# Substitutions in a minibinder against a DUF1499 domain-containing protein

Target, a DUF1499 domain-containing protein from Acetobacteraceae: MSTLSLLMGRGTAGLPQAEPVDFNGLVLPPSPNAHLAAPAGATAERHETTPLLPVSPEAAWAALRMLGEGEARTWKLAEWPDRRQVQWVVRTRLANFPDIVVGQIVPLPGGSGLFLYSRSLIGYSDFGVNKRRIAEWRARMDGALRAP

Starting binder, 94 residues: SKRELDREIRELLQELKDIGLLSPKMKDRFMAAFRAVDEEKASEILEKIQKGLESGLEEELRAFFRKMDESDGVTPEDLYELARFLEAVLEESR

The two are predicted to dock like this:
């Protein structure tokens, strides 16, 4: 698929079919256009560590699967509830670049672990966009877990 | 240096204005946005625009700048998108 076809799509249109990400076997891309937040020891590499969430996996999943709902330029690609994984595409404002956000909940002693992984489908450098997005989504997740 | 980078940016933006790619208003908005970006990123963006011009991407730049003009201002994120766009177009042409 070409760069132009990926840029011309609206929402989820024109994107590859979503497949679940296996974080256990994840190999980060060599290009600086991805950012991974993950529990300690859960992946071979990660850019930042997510802390234990002191909530049940079911409660964490309920919050995570709604995390992109209502957000500008954000569309859900797929869910796999039995994996507690969800994926969205976020399209940039001017050039319509499709960036993919993957979220997953795992059970941990005392609560839940959170994976959030944002990567660009197009380009080499993202100029920090995926890192900034992960920071925003982590803050939103923290807020969602505090809200009734 | 910061003063030297600022001068290079002003010269490039003036060139873009002189060849009709930027309006005077957009030139000022670009300059403000460049000043809000750290020096390393600003230098990279500057180089991408220069490479775009050298590679004959004037029409691609014109189209992108028109979208920026339509969208109510220029931000650091817009400059990052511009750099990503130029990189993608240059790679596609290989």
């Amino acid at each position: 698929m070409s760069t132009l076809s990926l840029l011309m799509g609206r929402g989820t249109a024109g994107l590859p079919q979503a497949e679940p990400v296996d974080f256990n076997g994840l190999v980060l891309p060599p290009s600086p256009n991805a950012h991974l937040a993950a529990p300690a020891g859960a992946t071979a590499e990660r850019h930042e560590t997510t802390p234990l969430l002191p909530v049940s996996p079911e409660a964490a999943w309920a919050a995570l699967r709604m995390l992109g709902e209502g957000e500008a330029r954000t569309w859900k690609l797929a869910e796999w509830p039995d994996r507690r994984q969800v994926q969205w595409v976020v399209r940039t404002r001017l050039a319509n670049f499709p960036d993919i956000v993957v979220g997953q909940i795992v059970p941990l002693p005392g609560g839940s672990g959170l994976f959030l992984y944002s990567r660009s489908l197009i380009g080499y450098s993202d100029f920090g966009v995926n890192k900034r997005r992960i920071a925003e989504w982590r803050a939103r997740m923290d807020g969602a877990l505090r809200a009734p | 240096s910061k003063r030297e980078l600022d001068r290079e940016i002003r010269e490039l933006l003036q060139e873009l204005k002189d060849i009709g790619l930027l309006s005077p208003k957009m030139k000022d908005r670009f300059m403000a946005a460049f000043r809000a970006v750290d020096e390393e990123k600003a230098s990279e963006i500057l180089e991408k625009i220069q490479k775009g011009l050298e590679s004959g991407l004037e029409e691609e730049l014109r189209a992108f700048f028109r979208k920026m003009d339509e969208s109510d201002g220029v931000t650091p994120e817009d400059l990052y998108e511009l750099a990503r766009f130029l990189e993608a177009v240059l790679e596609e042409s290989r």

The site includes the target's loops at Arg93–Ala95 and Ile122–Gly128, the neighboring strand residues Thr92, Phe97, Asp99 and Ser120, and the helical residues Thr3 and Arg132. The binder faces it with helices 3, 4 and 5. All structures and binding effects here are predicted from modelled interfaces, and none is measured.

Substitutions always refer to the binder. Each candidate is compared with the parent sequence, the best design so far.

## 1. p.Glu81Met and p.Ala83Phe

Were the binder to take on p.Glu81Met and p.Ala83Phe, the predicted result would be a large loss of binding. In the parent sequence, Glu81 in helix 5 hydrogen-bonds to the target's Thr92 and the backbone of Arg93–Ala95, while Ala83 rests against Phe127. Methionine cannot reproduce those bonds, and phenylalanine may crowd Phe127, but no reliable bound structure emerges to test either idea.

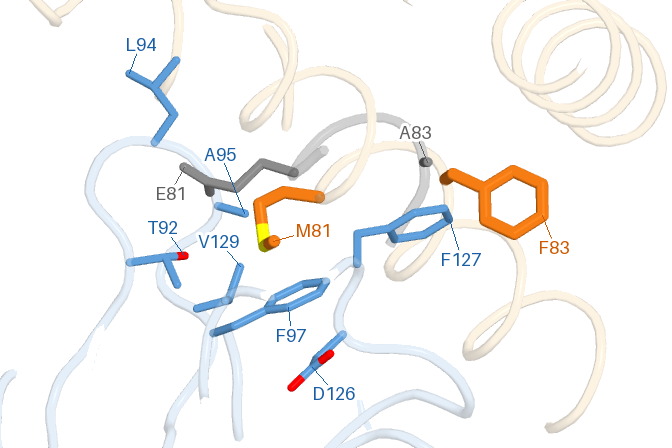
p.Glu81Met and p.Ala83Phe near target Thr92, Leu94 and Phe127, with old side chains gray, new ones orange and target residues blue. In every panel, a dashed line is a polar contact in that particular model; the text counts only contacts that most of the models share.

## 2. p.Glu44Gln and p.Phe64Ile

From what the model says, combining p.Glu44Gln and p.Phe64Ile likely enhances binding. Gln44 in helix 3 keeps its contact with the target's Phe127, now without a charge. Ile64 in helix 4 still touches Leu94, and binder Met68 joins it, suggesting a better hydrophobic fit, although binder Ser71 loses its hydrogen bond to Arg93. Both substitutions carry forward.

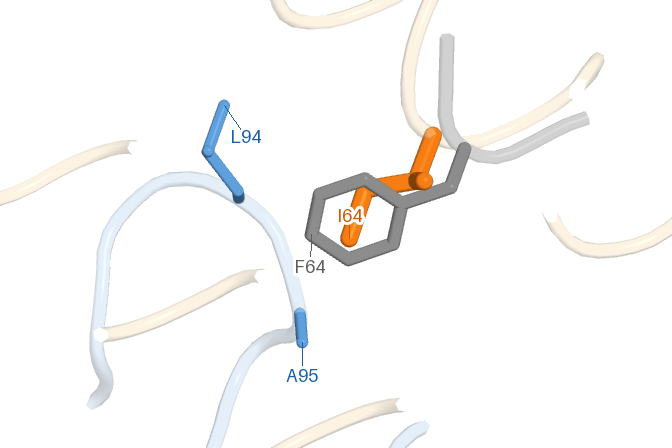
p.Phe64Ile beside target Leu94 and Ala95.

## 3. p.Met68Gln and p.Asp78His

The entry for p.Met68Gln with p.Asp78His lists the predicted effect on binding as strongly unfavorable. Met68 and Asp78 both touch the target's Leu94 in the parent sequence, and Asp78 forms a salt bridge with Arg93. The candidate cannot be placed with confidence, perhaps because it gives up both a hydrophobic side chain and a complementary charge.

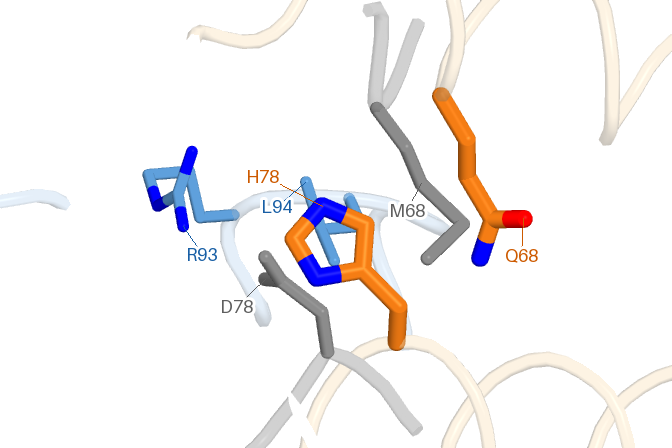
p.Asp78His and p.Met68Gln near target Arg93 and Leu94.

## 4. p.Met68Val, p.Arg84Met, p.Phe85Ile and p.Glu87Gln

When it comes to p.Met68Val, p.Arg84Met, p.Phe85Ile and p.Glu87Gln, predicted binding gets much worse. Val68 and Ile85 keep their predecessors' partners. Met84 still lies against the target's Phe97, Asp126 and Phe127, but lacks arginine's salt bridge to Asp99 and hydrogen bond to Ser120. Gln87 only grazes Tyr124 and Ser125, where glutamate makes hydrogen bonds. These polar losses are plausible causes, though neither is isolated.

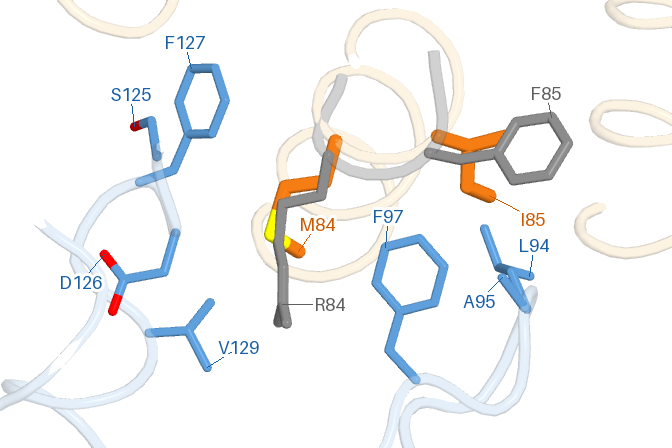
p.Arg84Met and p.Phe85Ile near target Ala95, Phe97, Asp126 and Phe127.

## 5. p.Glu81Phe

With p.Glu81Phe, the expected result would be a large loss of binding. No dependable complex is obtained. An aromatic ring cannot replace the carboxylate's hydrogen bonds to the target's Thr92 and loop backbone, which suggests that this position needs a polar tip despite the hydrophobic Leu94 and Phe97 nearby.

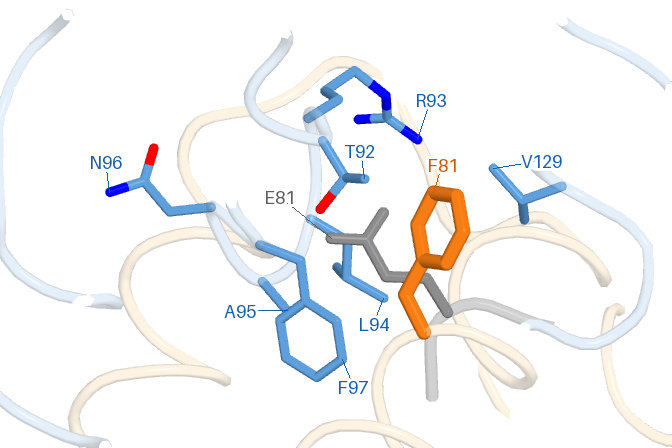
p.Glu81Phe beside target Thr92, Arg93, Leu94, Ala95 and Phe97.

## 6. p.Ala88Tyr

According to the model, p.Ala88Tyr likely enhances binding. Alanine at this helix 5 position touches only the target's Phe97, whereas tyrosine also reaches Thr3, Leu7 and Ile122. Covering this largely hydrophobic patch probably outweighs the loss of binder Glu92's hydrogen bond to Thr3. Tyr88 joins the parent sequence.

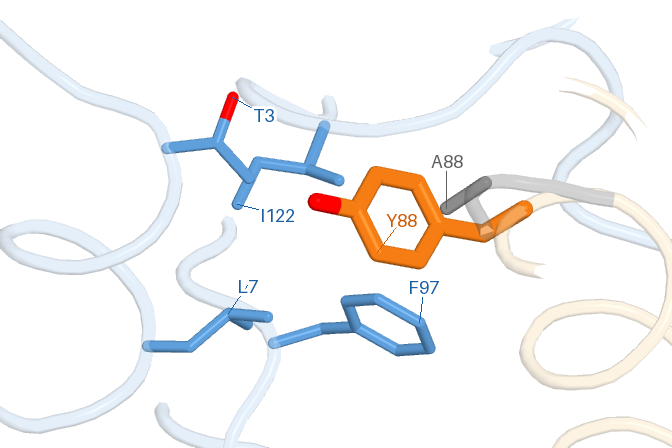
p.Ala88Tyr beside target Thr3, Leu7, Phe97 and Ile122.

## 7. p.Glu15Gln, p.Lys41His, p.Ser71Val and p.Ala83Gly

The entry for p.Glu15Gln, p.Lys41His, p.Ser71Val and p.Ala83Gly gives their predicted effect as favorable. His41 in helix 3 maintains contact with the target's Phe127. Gly83 nearly withdraws from that ring while binder Ile45 gains contact, so Phe127 may settle differently. In the loop before helix 5, Val71 lies against Arg93, which serine only brushes. Position 15 has no lasting target contact. All four carry forward, with their individual contributions unresolved.

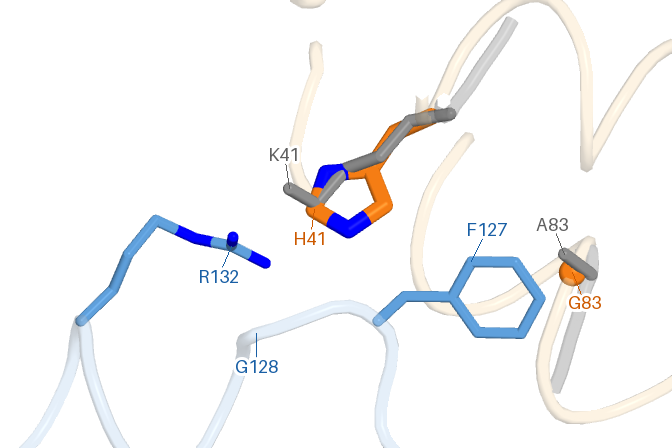
p.Lys41His and p.Ala83Gly near target Phe127, Gly128 and Arg132.

## 8. p.Asp78Glu

As for p.Asp78Glu, computed binding gets worse. Both acids form a salt bridge with the target's Arg93 and touch Leu94, so the contacts do not explain the decline. The longer side chain may simply fit less comfortably.

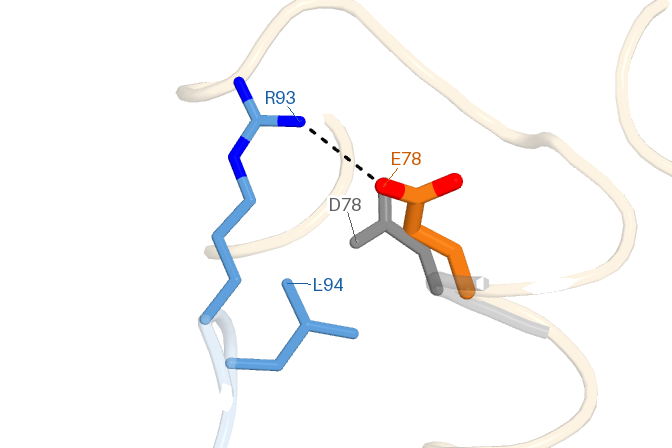
p.Asp78Glu beside target Arg93 and Leu94.

## 9. p.Tyr80Arg and p.Arg84Lys

Were the binder to adopt p.Tyr80Arg and p.Arg84Lys, the predicted result would be a loss of binding. Arg80 keeps tyrosine's partners and adds a hydrogen bond to the target's Phe127 backbone, but brings positive charge close to Arg132. Lys84 preserves the links to Asp99 and Ser120 and bonds to the Ile122 backbone, yet loses contact with Asp126. Repulsion or the loss of arginine's broad, flat tip at position 84 could outweigh the new bonds.

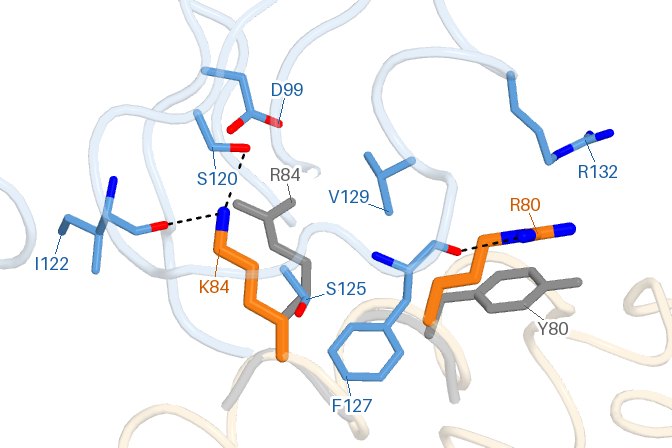
p.Arg84Lys and p.Tyr80Arg near target Asp99, Ser120, Phe127 and Arg132.

## 10. p.Asp78Ser, p.Tyr80Phe and p.Glu81Tyr

The model indicates that p.Asp78Ser, p.Tyr80Phe and p.Glu81Tyr together likely diminish binding sharply. The binder's placement becomes uncertain. Phe80 retains an aromatic ring, but the other substitutions remove the carboxylates that engage the target's Thr92–Ala95 stretch, a likelier source of the decline.

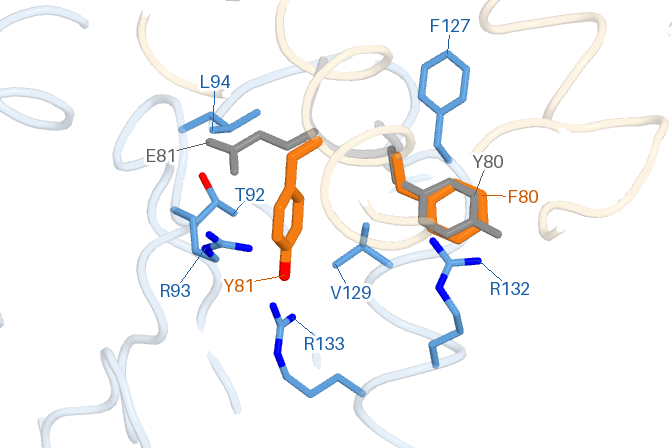
p.Glu81Tyr and p.Tyr80Phe near target Thr92, Leu94, Phe127 and Arg132.

## 11. p.Glu81Tyr

The entry for p.Glu81Tyr alone lists its computed effect as strongly unfavorable. Again no trustworthy complex emerges, so this substitution could by itself account for candidate 10. A hydroxyl on a bulky ring apparently cannot stand in for glutamate against the target's loop backbone.

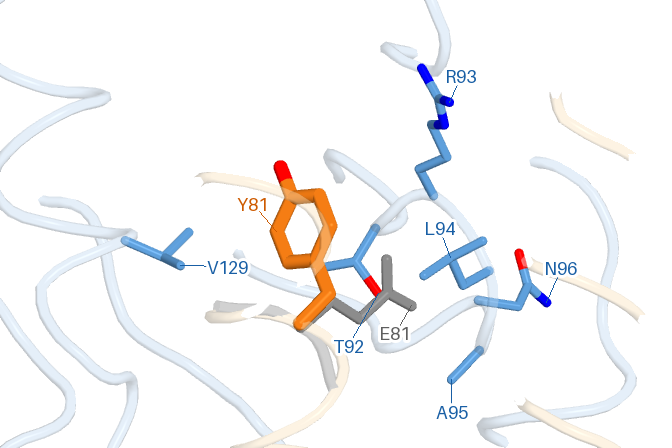
p.Glu81Tyr beside target Thr92, Arg93, Leu94 and Ala95.

## 12. p.Asp69Glu, p.Pro76Arg and p.Tyr80Ala

When it comes to p.Asp69Glu, p.Pro76Arg and p.Tyr80Ala, predicted binding gets better. Ala80 largely gives up tyrosine's contacts with the target's Phe127 and Arg132. Arg76, early in helix 5, touches Arg132 despite their like charges, while position 69 has no stable target contact. Elsewhere, the backbone of binder Gly73 bonds to Arg93, Glu81 touches Phe97, and Glu87 meets Tyr124. The binder may therefore seat more closely, though no single substitution can be credited. All three enter the parent sequence.

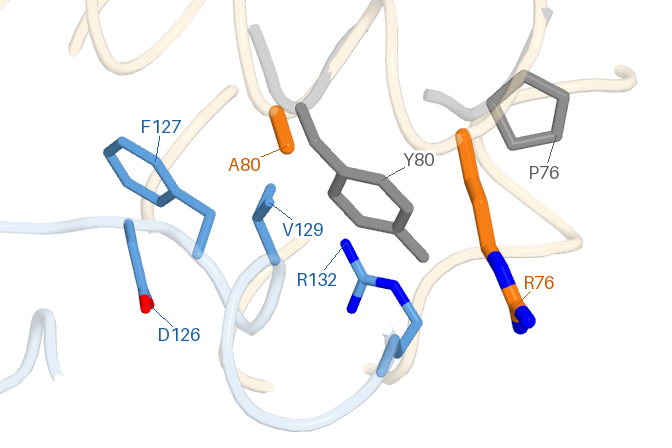
p.Tyr80Ala and p.Pro76Arg near target Asp126, Phe127, Val129 and Arg132.

## 13. p.Glu81Asp, p.Glu87Ala and p.Tyr88Val

With p.Glu81Asp, p.Glu87Ala and p.Tyr88Val, the modelled result would be a loss of binding. Asp81 keeps most of glutamate's hydrogen bonds, missing the one to the target's Arg93 backbone. Ala87 abandons Tyr124 and Ser125, and Val88 touches Phe97 instead of Thr3 and Ile122. Any of these shortened side chains could contribute. The complex still forms in the model, consistent with position 81 needing a carboxylate.

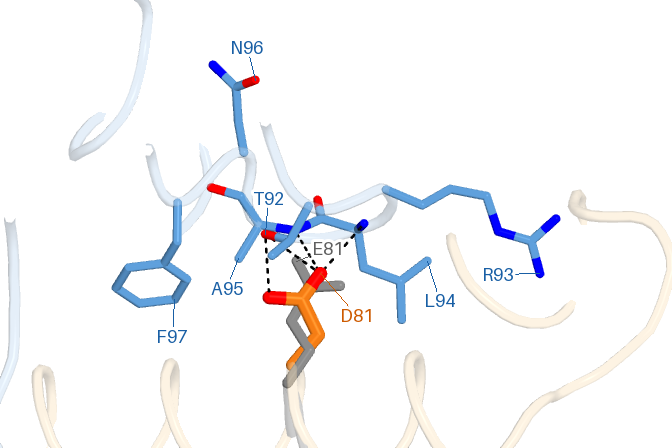
p.Glu81Asp beside target Thr92, Arg93, Leu94, Ala95 and Phe97.

## 14. p.Lys67Glu and p.Leu86Val

From what the model says, p.Lys67Glu with p.Leu86Val likely has little or no effect on binding. Glu67 in helix 4 retains only a trace of lysine's contact with the target's Leu94, and position 86 has no persistent contact before or after. Positive charge at 67 seems dispensable here. The parent sequence is kept.

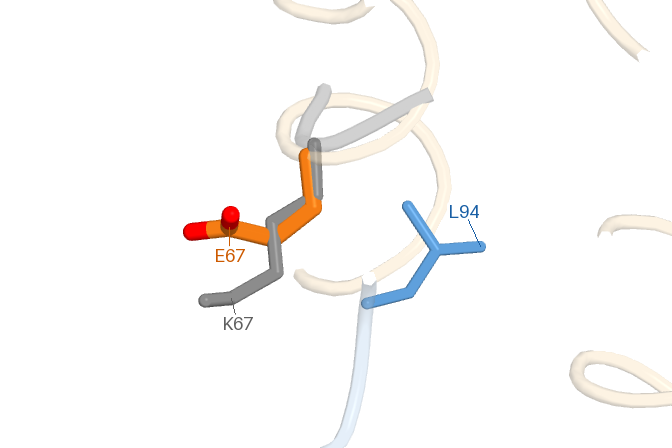
p.Lys67Glu beside target Leu94.

## 15. p.Lys67Tyr

The entry for p.Lys67Tyr gives its predicted effect as unfavorable. Tyrosine touches the target's Leu94 as lysine does, but binder Ile64 loses that contact, and Glu87 no longer lies against Tyr124. The ring may displace useful packing.

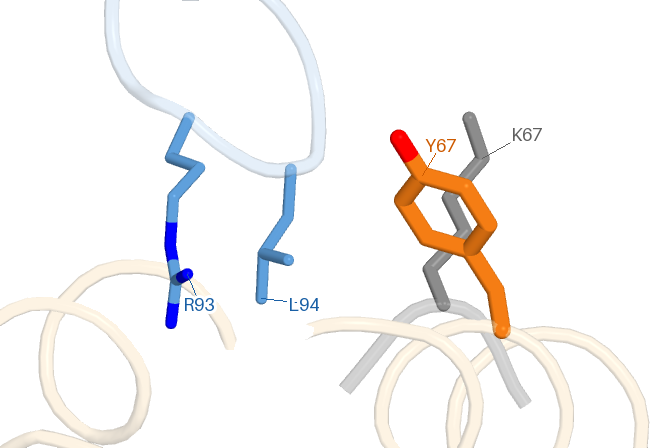
p.Lys67Tyr beside target Arg93 and Leu94.

## The resulting design

Candidate 12 is the best overall and carries the substitutions from candidates 2, 6 and 7 along with its own. Its interface is confidently modelled, and its predicted binding is far better than the starting binder's.

Final binder: SKRELDREIRELLQQLKDIGLLSPKMKDRFMAAFRAVDEEHASQILEKIQKGLESGLEEELRAIFRKMEEVDGVTREDLAELGRFLEYVLEESR

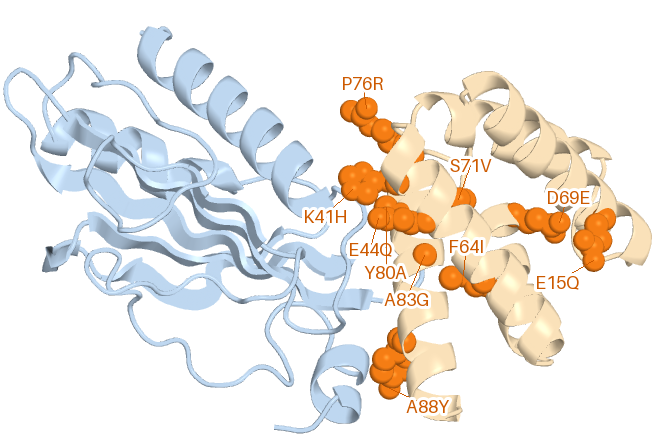
The final complex, with the target pale blue, the binder pale orange and side chains that differ from the start as orange spheres.

## What this target wants from a binder

The predictions favor polar anchors along binder helix 5. The clearest is Glu81, which hydrogen-bonds to the target's Thr92 and Arg93–Ala95 backbone. Asp78 pairs with Arg93 and is preferred over glutamate. Arg84, facing Asp99 and Ser120, and Glu87, facing Tyr124 and Ser125, also appear worth keeping, although they are only tested alongside other substitutions.

Around these anchors, the predictions favor well-fitted packing. Binder Ile64 and Met68 meet Leu94, Phe85 meets Phe97, and His41, Gln44, Ile45 and Lys48 gather around Phe127. A large aromatic side chain at 88 extends the interface toward Thr3 and Ile122, while small residues suffice at 80 and 83.

The modelled outcomes argue against aromatic rings at binder position 81, tyrosine at 67, and trading away the polar anchors, even where hydrophobic contacts survive.